User: An arginine on a target loop meets both CDR1 and CDR3 of this nanobody. The target is an HTH LytTR-type domain-containing protein from Paenibacillus, possibly just one domain of it.

Target sequence: MHLYTIDTLTVSKDELGTLGLVSVKVQDIIIIKSLSEKKRIIIHTLTDVYYTMGTLVYWETALNSSGYNFLVLDRSEMINQDKVILLNPKTGDAYFERIVNKQSKKCGVAYHRVKDFVEFMLKYNPEIQLM

Starting nanobody: QVQLVESGGRLVQTGGSLRLSCAASGDTSSIYLTGWFRQAPGKEREFVAAINRSGRLTYYADSVAGRFTISRDNAKNTVALQMNSLKPEDTAIYYCAALTFRGESDEYDYWGQGTQVTVSS

Modelled complex:
């Protein structure tokens, strides 16, 4: 289902909000990280980083209740499942662009969970390419 | 602040089936992965299966894949392990474990006391 109740998030470009708020399309978000010690949420697009407050539990629930498909992979990271383009089947790393380099953003799972994670992602989107 | 209580372990014959249950209480919203581990006498504890919060993503050890099924009932805060085609090698104490957002490492943060499964030949 492609019915989204919202299209953007209002977030900041810096940790303290001193540069004010900006609008980020949820469809451009690839990874959301949590820094639980600082109660900080870090929002990643392919090229940029934005900040807001909250927890991964809250944001996973809120975004998925809004029609998106975010998936928590560990205590500090979740991915936008619909934005994964490339998977490394040996390491379980998920990438969000077709041509990757050392600076490319990625997210994955612990080693013993890699096999099932890769199978799950390929079943979810068979067009994901394997490295 | 999470408590896990396993139930359902008993003696069964080879080829039989058994369903284990893990009831979670306390701060259950902090759990992002619930798993089953087992430990046979004289062996190290080994991973069996795990399931994420939504129940959509499951993980299995190679030794049980295709025979065991993990599932989640969020209304009852329980995770179940359906064990089919049991073998004597499945004899072990089975432990429920949880990973939470509050943990410090990749190791499971909370563990139940275990339930004994014995598969006779």

Reply: That arginine is R75, numbering each chain sequentially rather than by an antibody scheme. Every structure and outcome here is computed, with nothing measured in a lab. Each round edits the baseline, the best nanobody so far.

User: Binder R53 in CDR2 rests against target V57 and forms a salt bridge with E60. Would R53F be a gain or a loss?

Reply: A large predicted loss, with no reliable binding pose. Phenylalanine cannot pair with the glutamate, which probably matters on this helix.

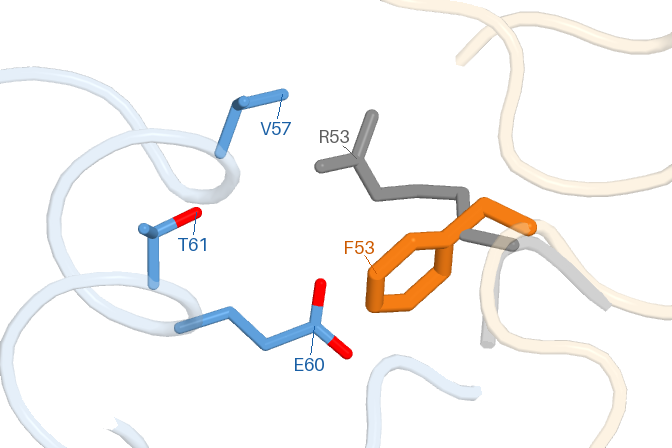
R53F overlaid on the baseline pose near target V57, E60 and T61, with the old side chain gray, the new one orange and target residues blue. Dashes in these pictures mark polar contacts in a single prediction; some don't hold up in repeat predictions, and the text doesn't count them.

User: I only have budget for improvements. Does N52Y/R102E/G103A qualify? Binder N52 grazes target L71, R102 grazes R75, and G103's backbone hydrogen-bonds to R75.

Reply: It doesn't; predicted binding goes down. Y52 packs against target V72 and L73 and hydrogen-bonds to L73's backbone and R113. A103 keeps its bond, but E102 has no stable contact and binder T100 loses its backbone bond to R75. The edits share the blame.

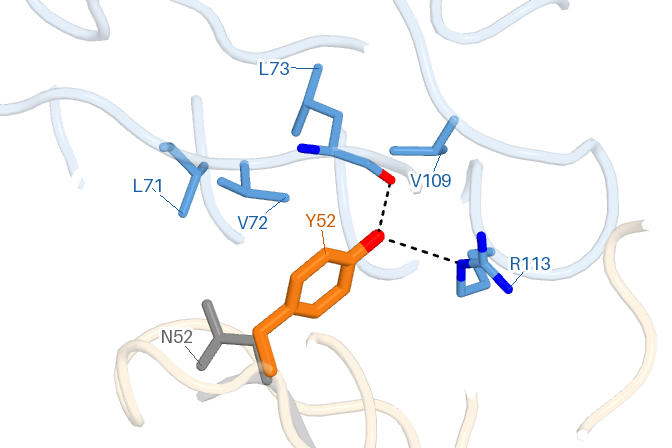
N52Y beside target L71, V72, L73 and R113.

User: With G103A alone, at that backbone contact with target R75, should we expect improvement?

Reply: No, expect a steep decline. The bond survives, but the pose shifts and T100's bond goes again. CDR3 may need glycine's flexibility here; the previous round's other edits apparently cushioned the damage.

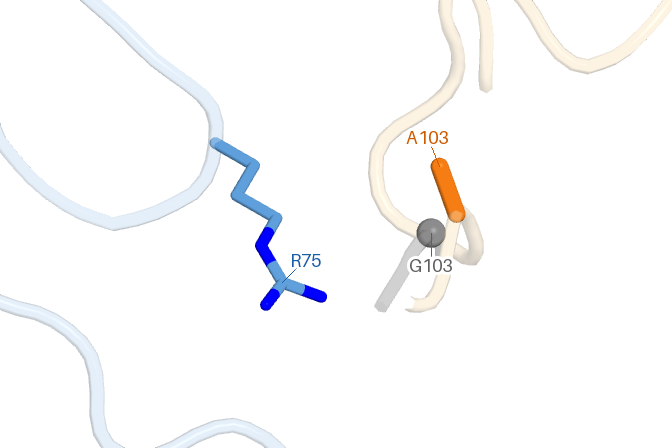
G103A beside target R75.

User: Binder F101 sits against target L56, V57, V72 and R75. How does F101K look?

Reply: Very poor; predicted binding deteriorates and no dependable pose emerges. Lysine probably fits badly on a greasy patch bordered by arginine.

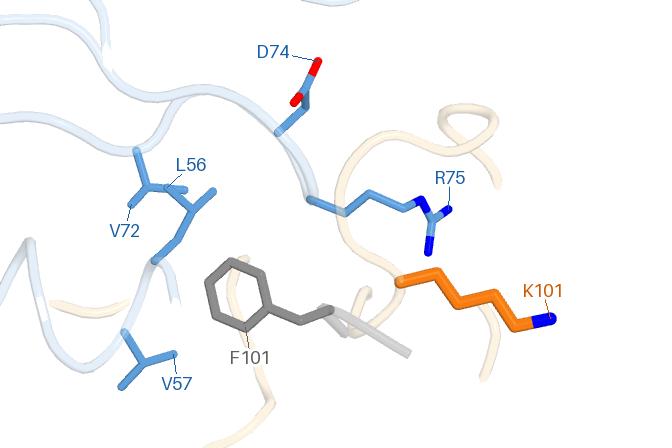
F101K overlaid on the baseline pose near target L56, V57, V72 and R75.

User: In CDR1, Y32 lies against target V72, D74 and R75, hydrogen-bonding to R75's backbone. How does Y32K alter recognition?

Reply: Predicted recognition worsens sharply, leaving the pose uncertain. Lysine likely cannot replace a flat ring tipped with a hydroxyl.

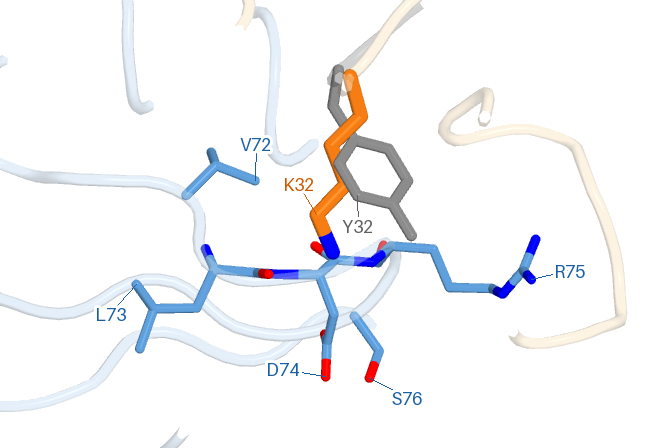
Y32K overlaid on the baseline pose near target V72, D74 and R75.

User: Binder R56 hydrogen-bonds to target Q81, while R102 and D109 skim R75. Would swapping to R56T/R102Y/D109P improve our hit?

Reply: No, it's predicted to be a lateral change. T56 packs against target F120, Y102 and P109 make no lasting contact, and binder T100 and S105 lose their backbone bonds to R75. Those bonds seem expendable here, so T100's probably doesn't explain G103A by itself.

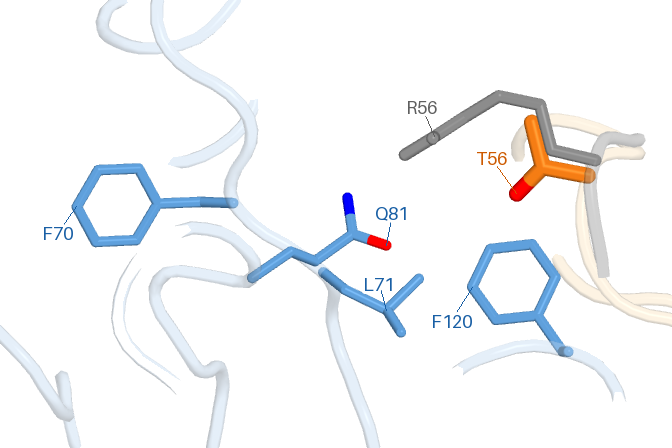
R56T beside target Q81 and F120.

User: Binder L57 nestles against target L71, F117 and F120. Is L57Y a gain or a loss?

Reply: A heavy predicted loss, without a credible pose. Tyrosine may be too bulky or polar for this hydrophobic patch.

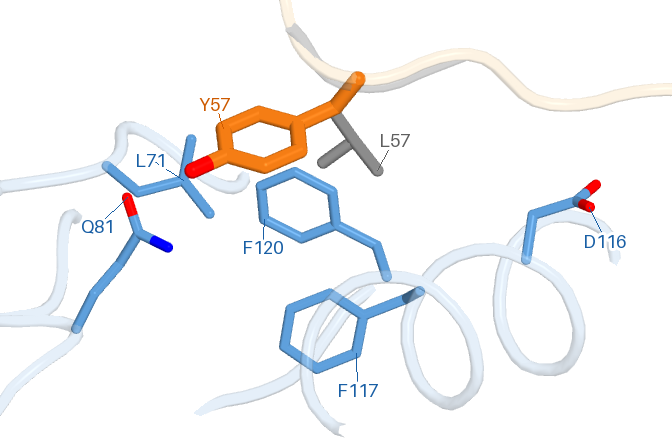
L57Y overlaid on the baseline pose near target L71, F117 and F120.

User: Does Y32V/L33F/D109R earn a place in my budget? Y32 covers target V72, D74 and R75, L33 leans on R113, and D109 brushes R75.

Reply: It doesn't; predicted binding plummets and the pose is unresolved. Losing the tyrosine is a plausible cause, given Y32K, but nothing separates these edits.

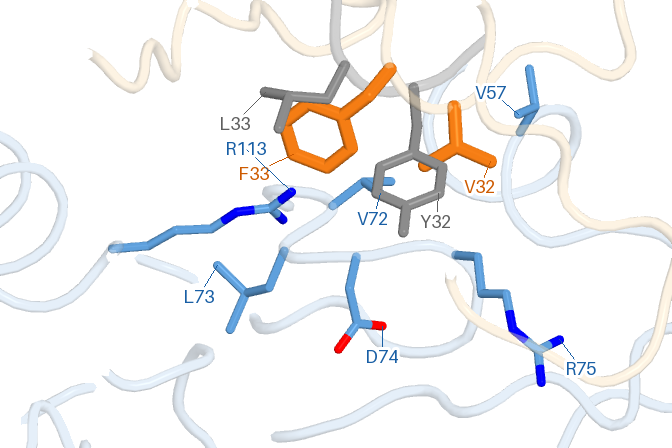
Y32V and L33F near target V72, D74, R75 and R113.

User: Binder L99 in CDR3 has no stable target contact. Should we expect L99E to help?

Reply: Yes, improvement expected. E99 forms a salt bridge with target R113, which binder L33 stops packing against, and binder R53 gains a hydrogen bond to T61. The new charge pair is the likely reason. This becomes the baseline.

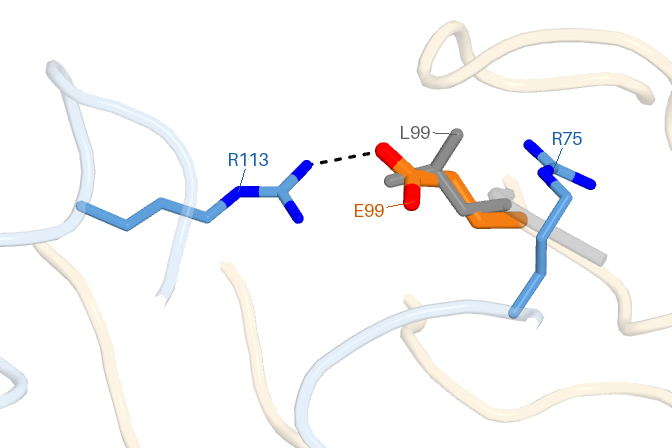
L99E beside target R75 and R113.

User: How does S29F/L57Y/Y108F look? Binder S29 grazes target V57, L57 occupies its hydrophobic patch, and Y108 grazes R113.

Reply: Very poor; predicted binding collapses, with no trustworthy pose. L57Y did that alone, so it is the main suspect.

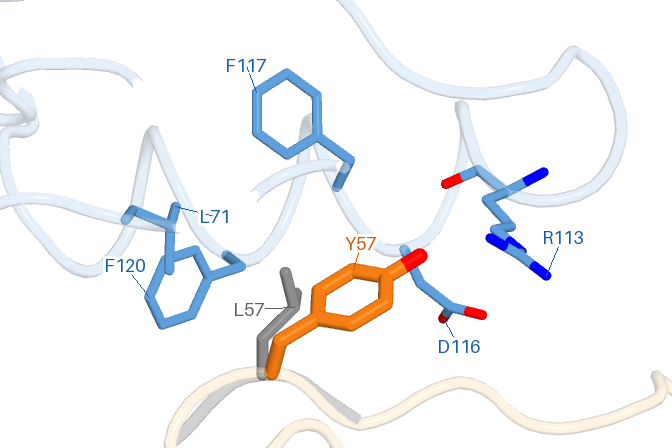
L57Y overlaid on the baseline pose near target L71, F117 and F120.

User: How does S29F/S54N/E99I alter recognition? S29 skims target V57, S54 holds no steady contact, and E99 pairs with R113.

Reply: Predicted recognition worsens. F29 packs against target V57 and T61, N54 stays unengaged, and I99 only brushes R75 and R113. Binder R56 loses its Q81 bond, and binder D106 approaches the like-charged target D74. Giving up the salt bridge probably contributes.

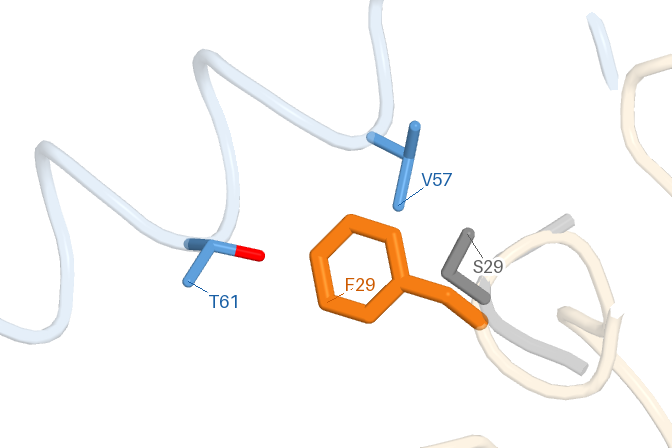
S29F beside target V57 and T61.

User: Y108 makes only glancing contact with target R113. Would switching to Y108F alone improve our hit?

Reply: No, the prediction is a sideways move. F108 touches R113 just as lightly, so the hydroxyl seems unimportant.

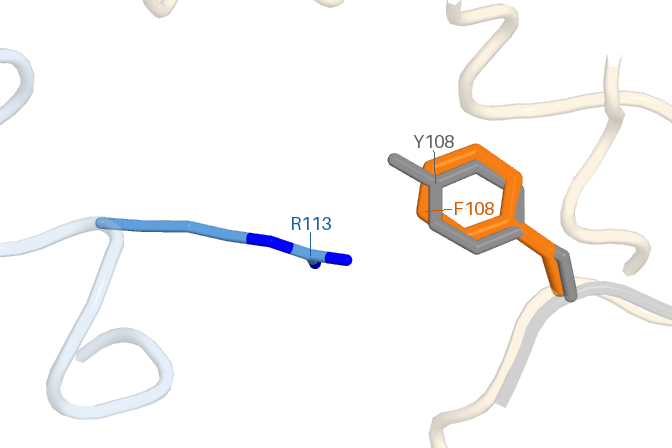
Y108F beside target R113.

User: Is L57I/F101K/Y108D a gain or a loss? L57 and F101 sit on their hydrophobic patches, with Y108 at the edge of target R113.

Reply: A large predicted loss, and no settled pose. F101K could account for it, leaving the other edits hard to judge.

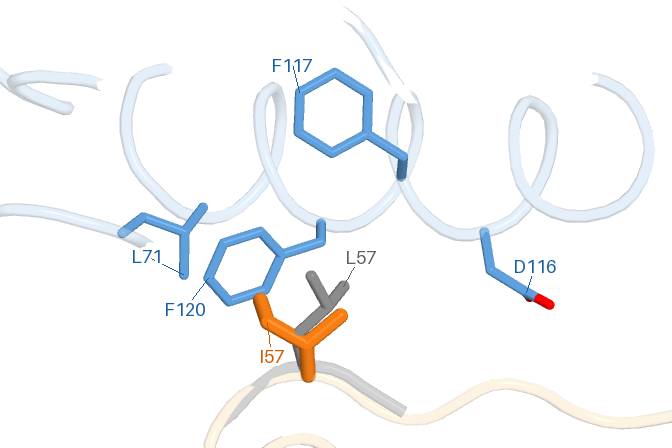
L57I overlaid on the baseline pose near target L71, F117 and F120.

User: F101 covers target L56, V57, V72 and R75. Does F101L qualify for my budget?

Reply: It doesn't; predicted binding is flat. Leucine keeps those contacts except V72, while binder R53 trades its E60 and T61 bonds for packing against V57. Position 101 apparently needs hydrophobicity more than a ring, and R53's salt bridge may not be the whole story behind R53F.

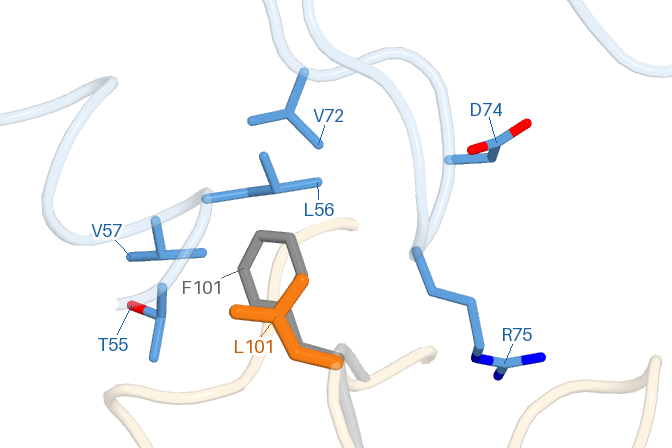
F101L beside target L56, V57, V72 and R75.

User: Should we expect improvement from S29F/R56L/F101I? S29 grazes target V57, R56 bonds to Q81 and now rests on F120, and F101 fills its usual patch.

Reply: Yes, improvement expected, and this becomes the baseline. F29 lies against target V57, Y58 and T61, I101 against T55 and V57, and binder L56 only brushes F120. Binder R53 adds packing on V57, E104 gains a backbone bond to R75, and L57 loses F117. Better coverage around target V57 may explain it, though no edit is isolated.

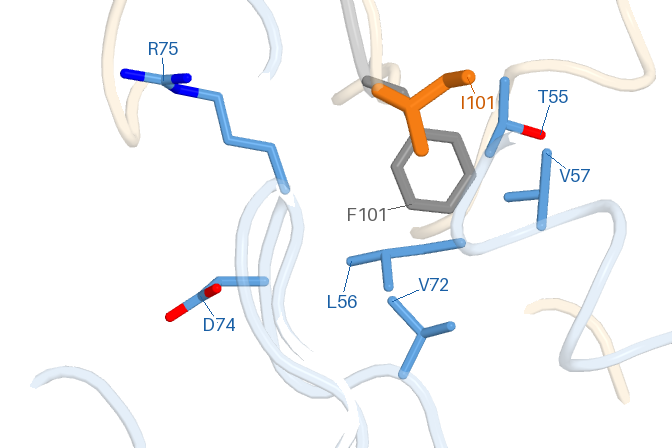
F101I beside target T55, L56, V57 and R75.

User: How does L57Y/T58S/I101F look? Binder L57 contacts target L71 and F120, T58 skims D116, and I101 meets T55 and V57.

Reply: Very poor; predicted binding falls steeply, with no convincing pose. Earlier baselines accommodate F101, so suspicion again falls on L57Y.

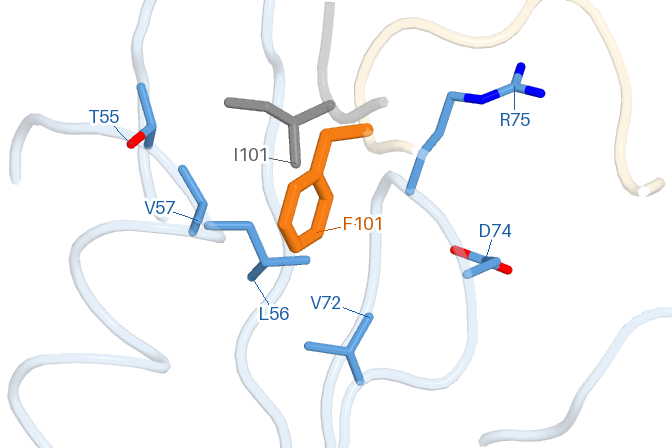
I101F near target T55, V57, V72 and R75.

User: Binder Y59 rests against target R113 and D116. How does Y59F alter recognition?

Reply: Predicted recognition is essentially unchanged, so the baseline stays. F59 keeps both contacts, suggesting that the ring does the work.

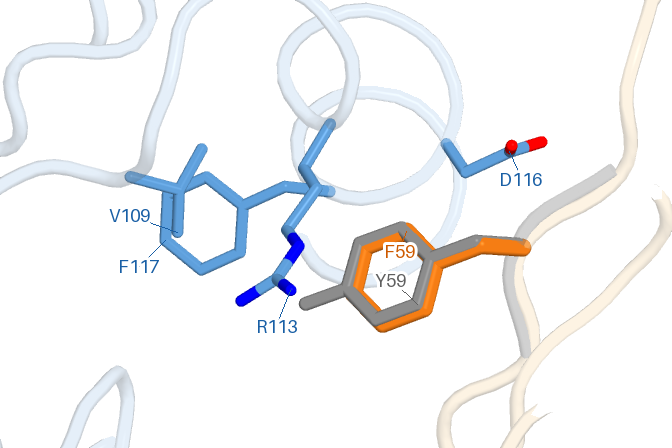
Y59F beside target R113 and D116.

User: Which design comes out best, and what does this target want?

Reply: The best carries S29F/R56L/L99E/F101I. It has a confidently modelled interface and is predicted to bind far better than the start.

Final sequence: QVQLVESGGRLVQTGGSLRLSCAASGDTFSIYLTGWFRQAPGKEREFVAAINRSGLLTYYADSVAGRFTISRDNAKNTVALQMNSLKPEDTAIYYCAAETIRGESDEYDYWGQGTQVTVSS

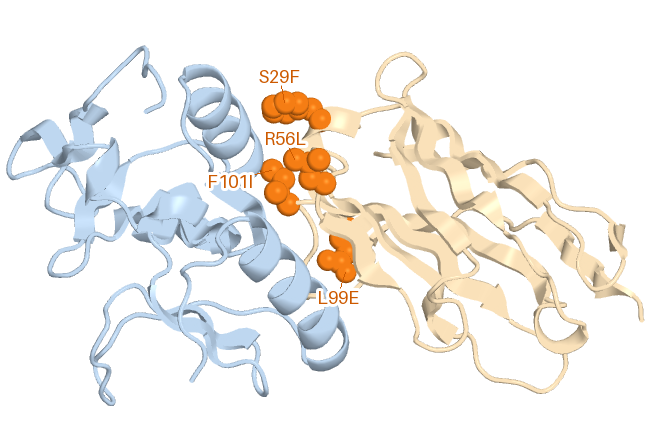
The final complex, with the target pale blue, the binder pale orange and side chains that differ from the start as orange spheres.

The predictions favor hydrophobic cover around target V57, with a nonpolar residue at binder 101 and possibly phenylalanine at 29. They favor keeping binder L57 against target L71 and F120, and Y32 and G103 at the R75 loop.

They also favor complementary charges: binder E99 opposite target R113, and R53 near E60. Binder D62 pairs with target K115 and Y60's backbone bonds to D116, though neither is tested. Binder positions 59 and 108 accept tyrosine or phenylalanine.

The edits to avoid, on these predictions, are lysine at binder 32 or 101, phenylalanine at 53, tyrosine at 57 and alanine at 103.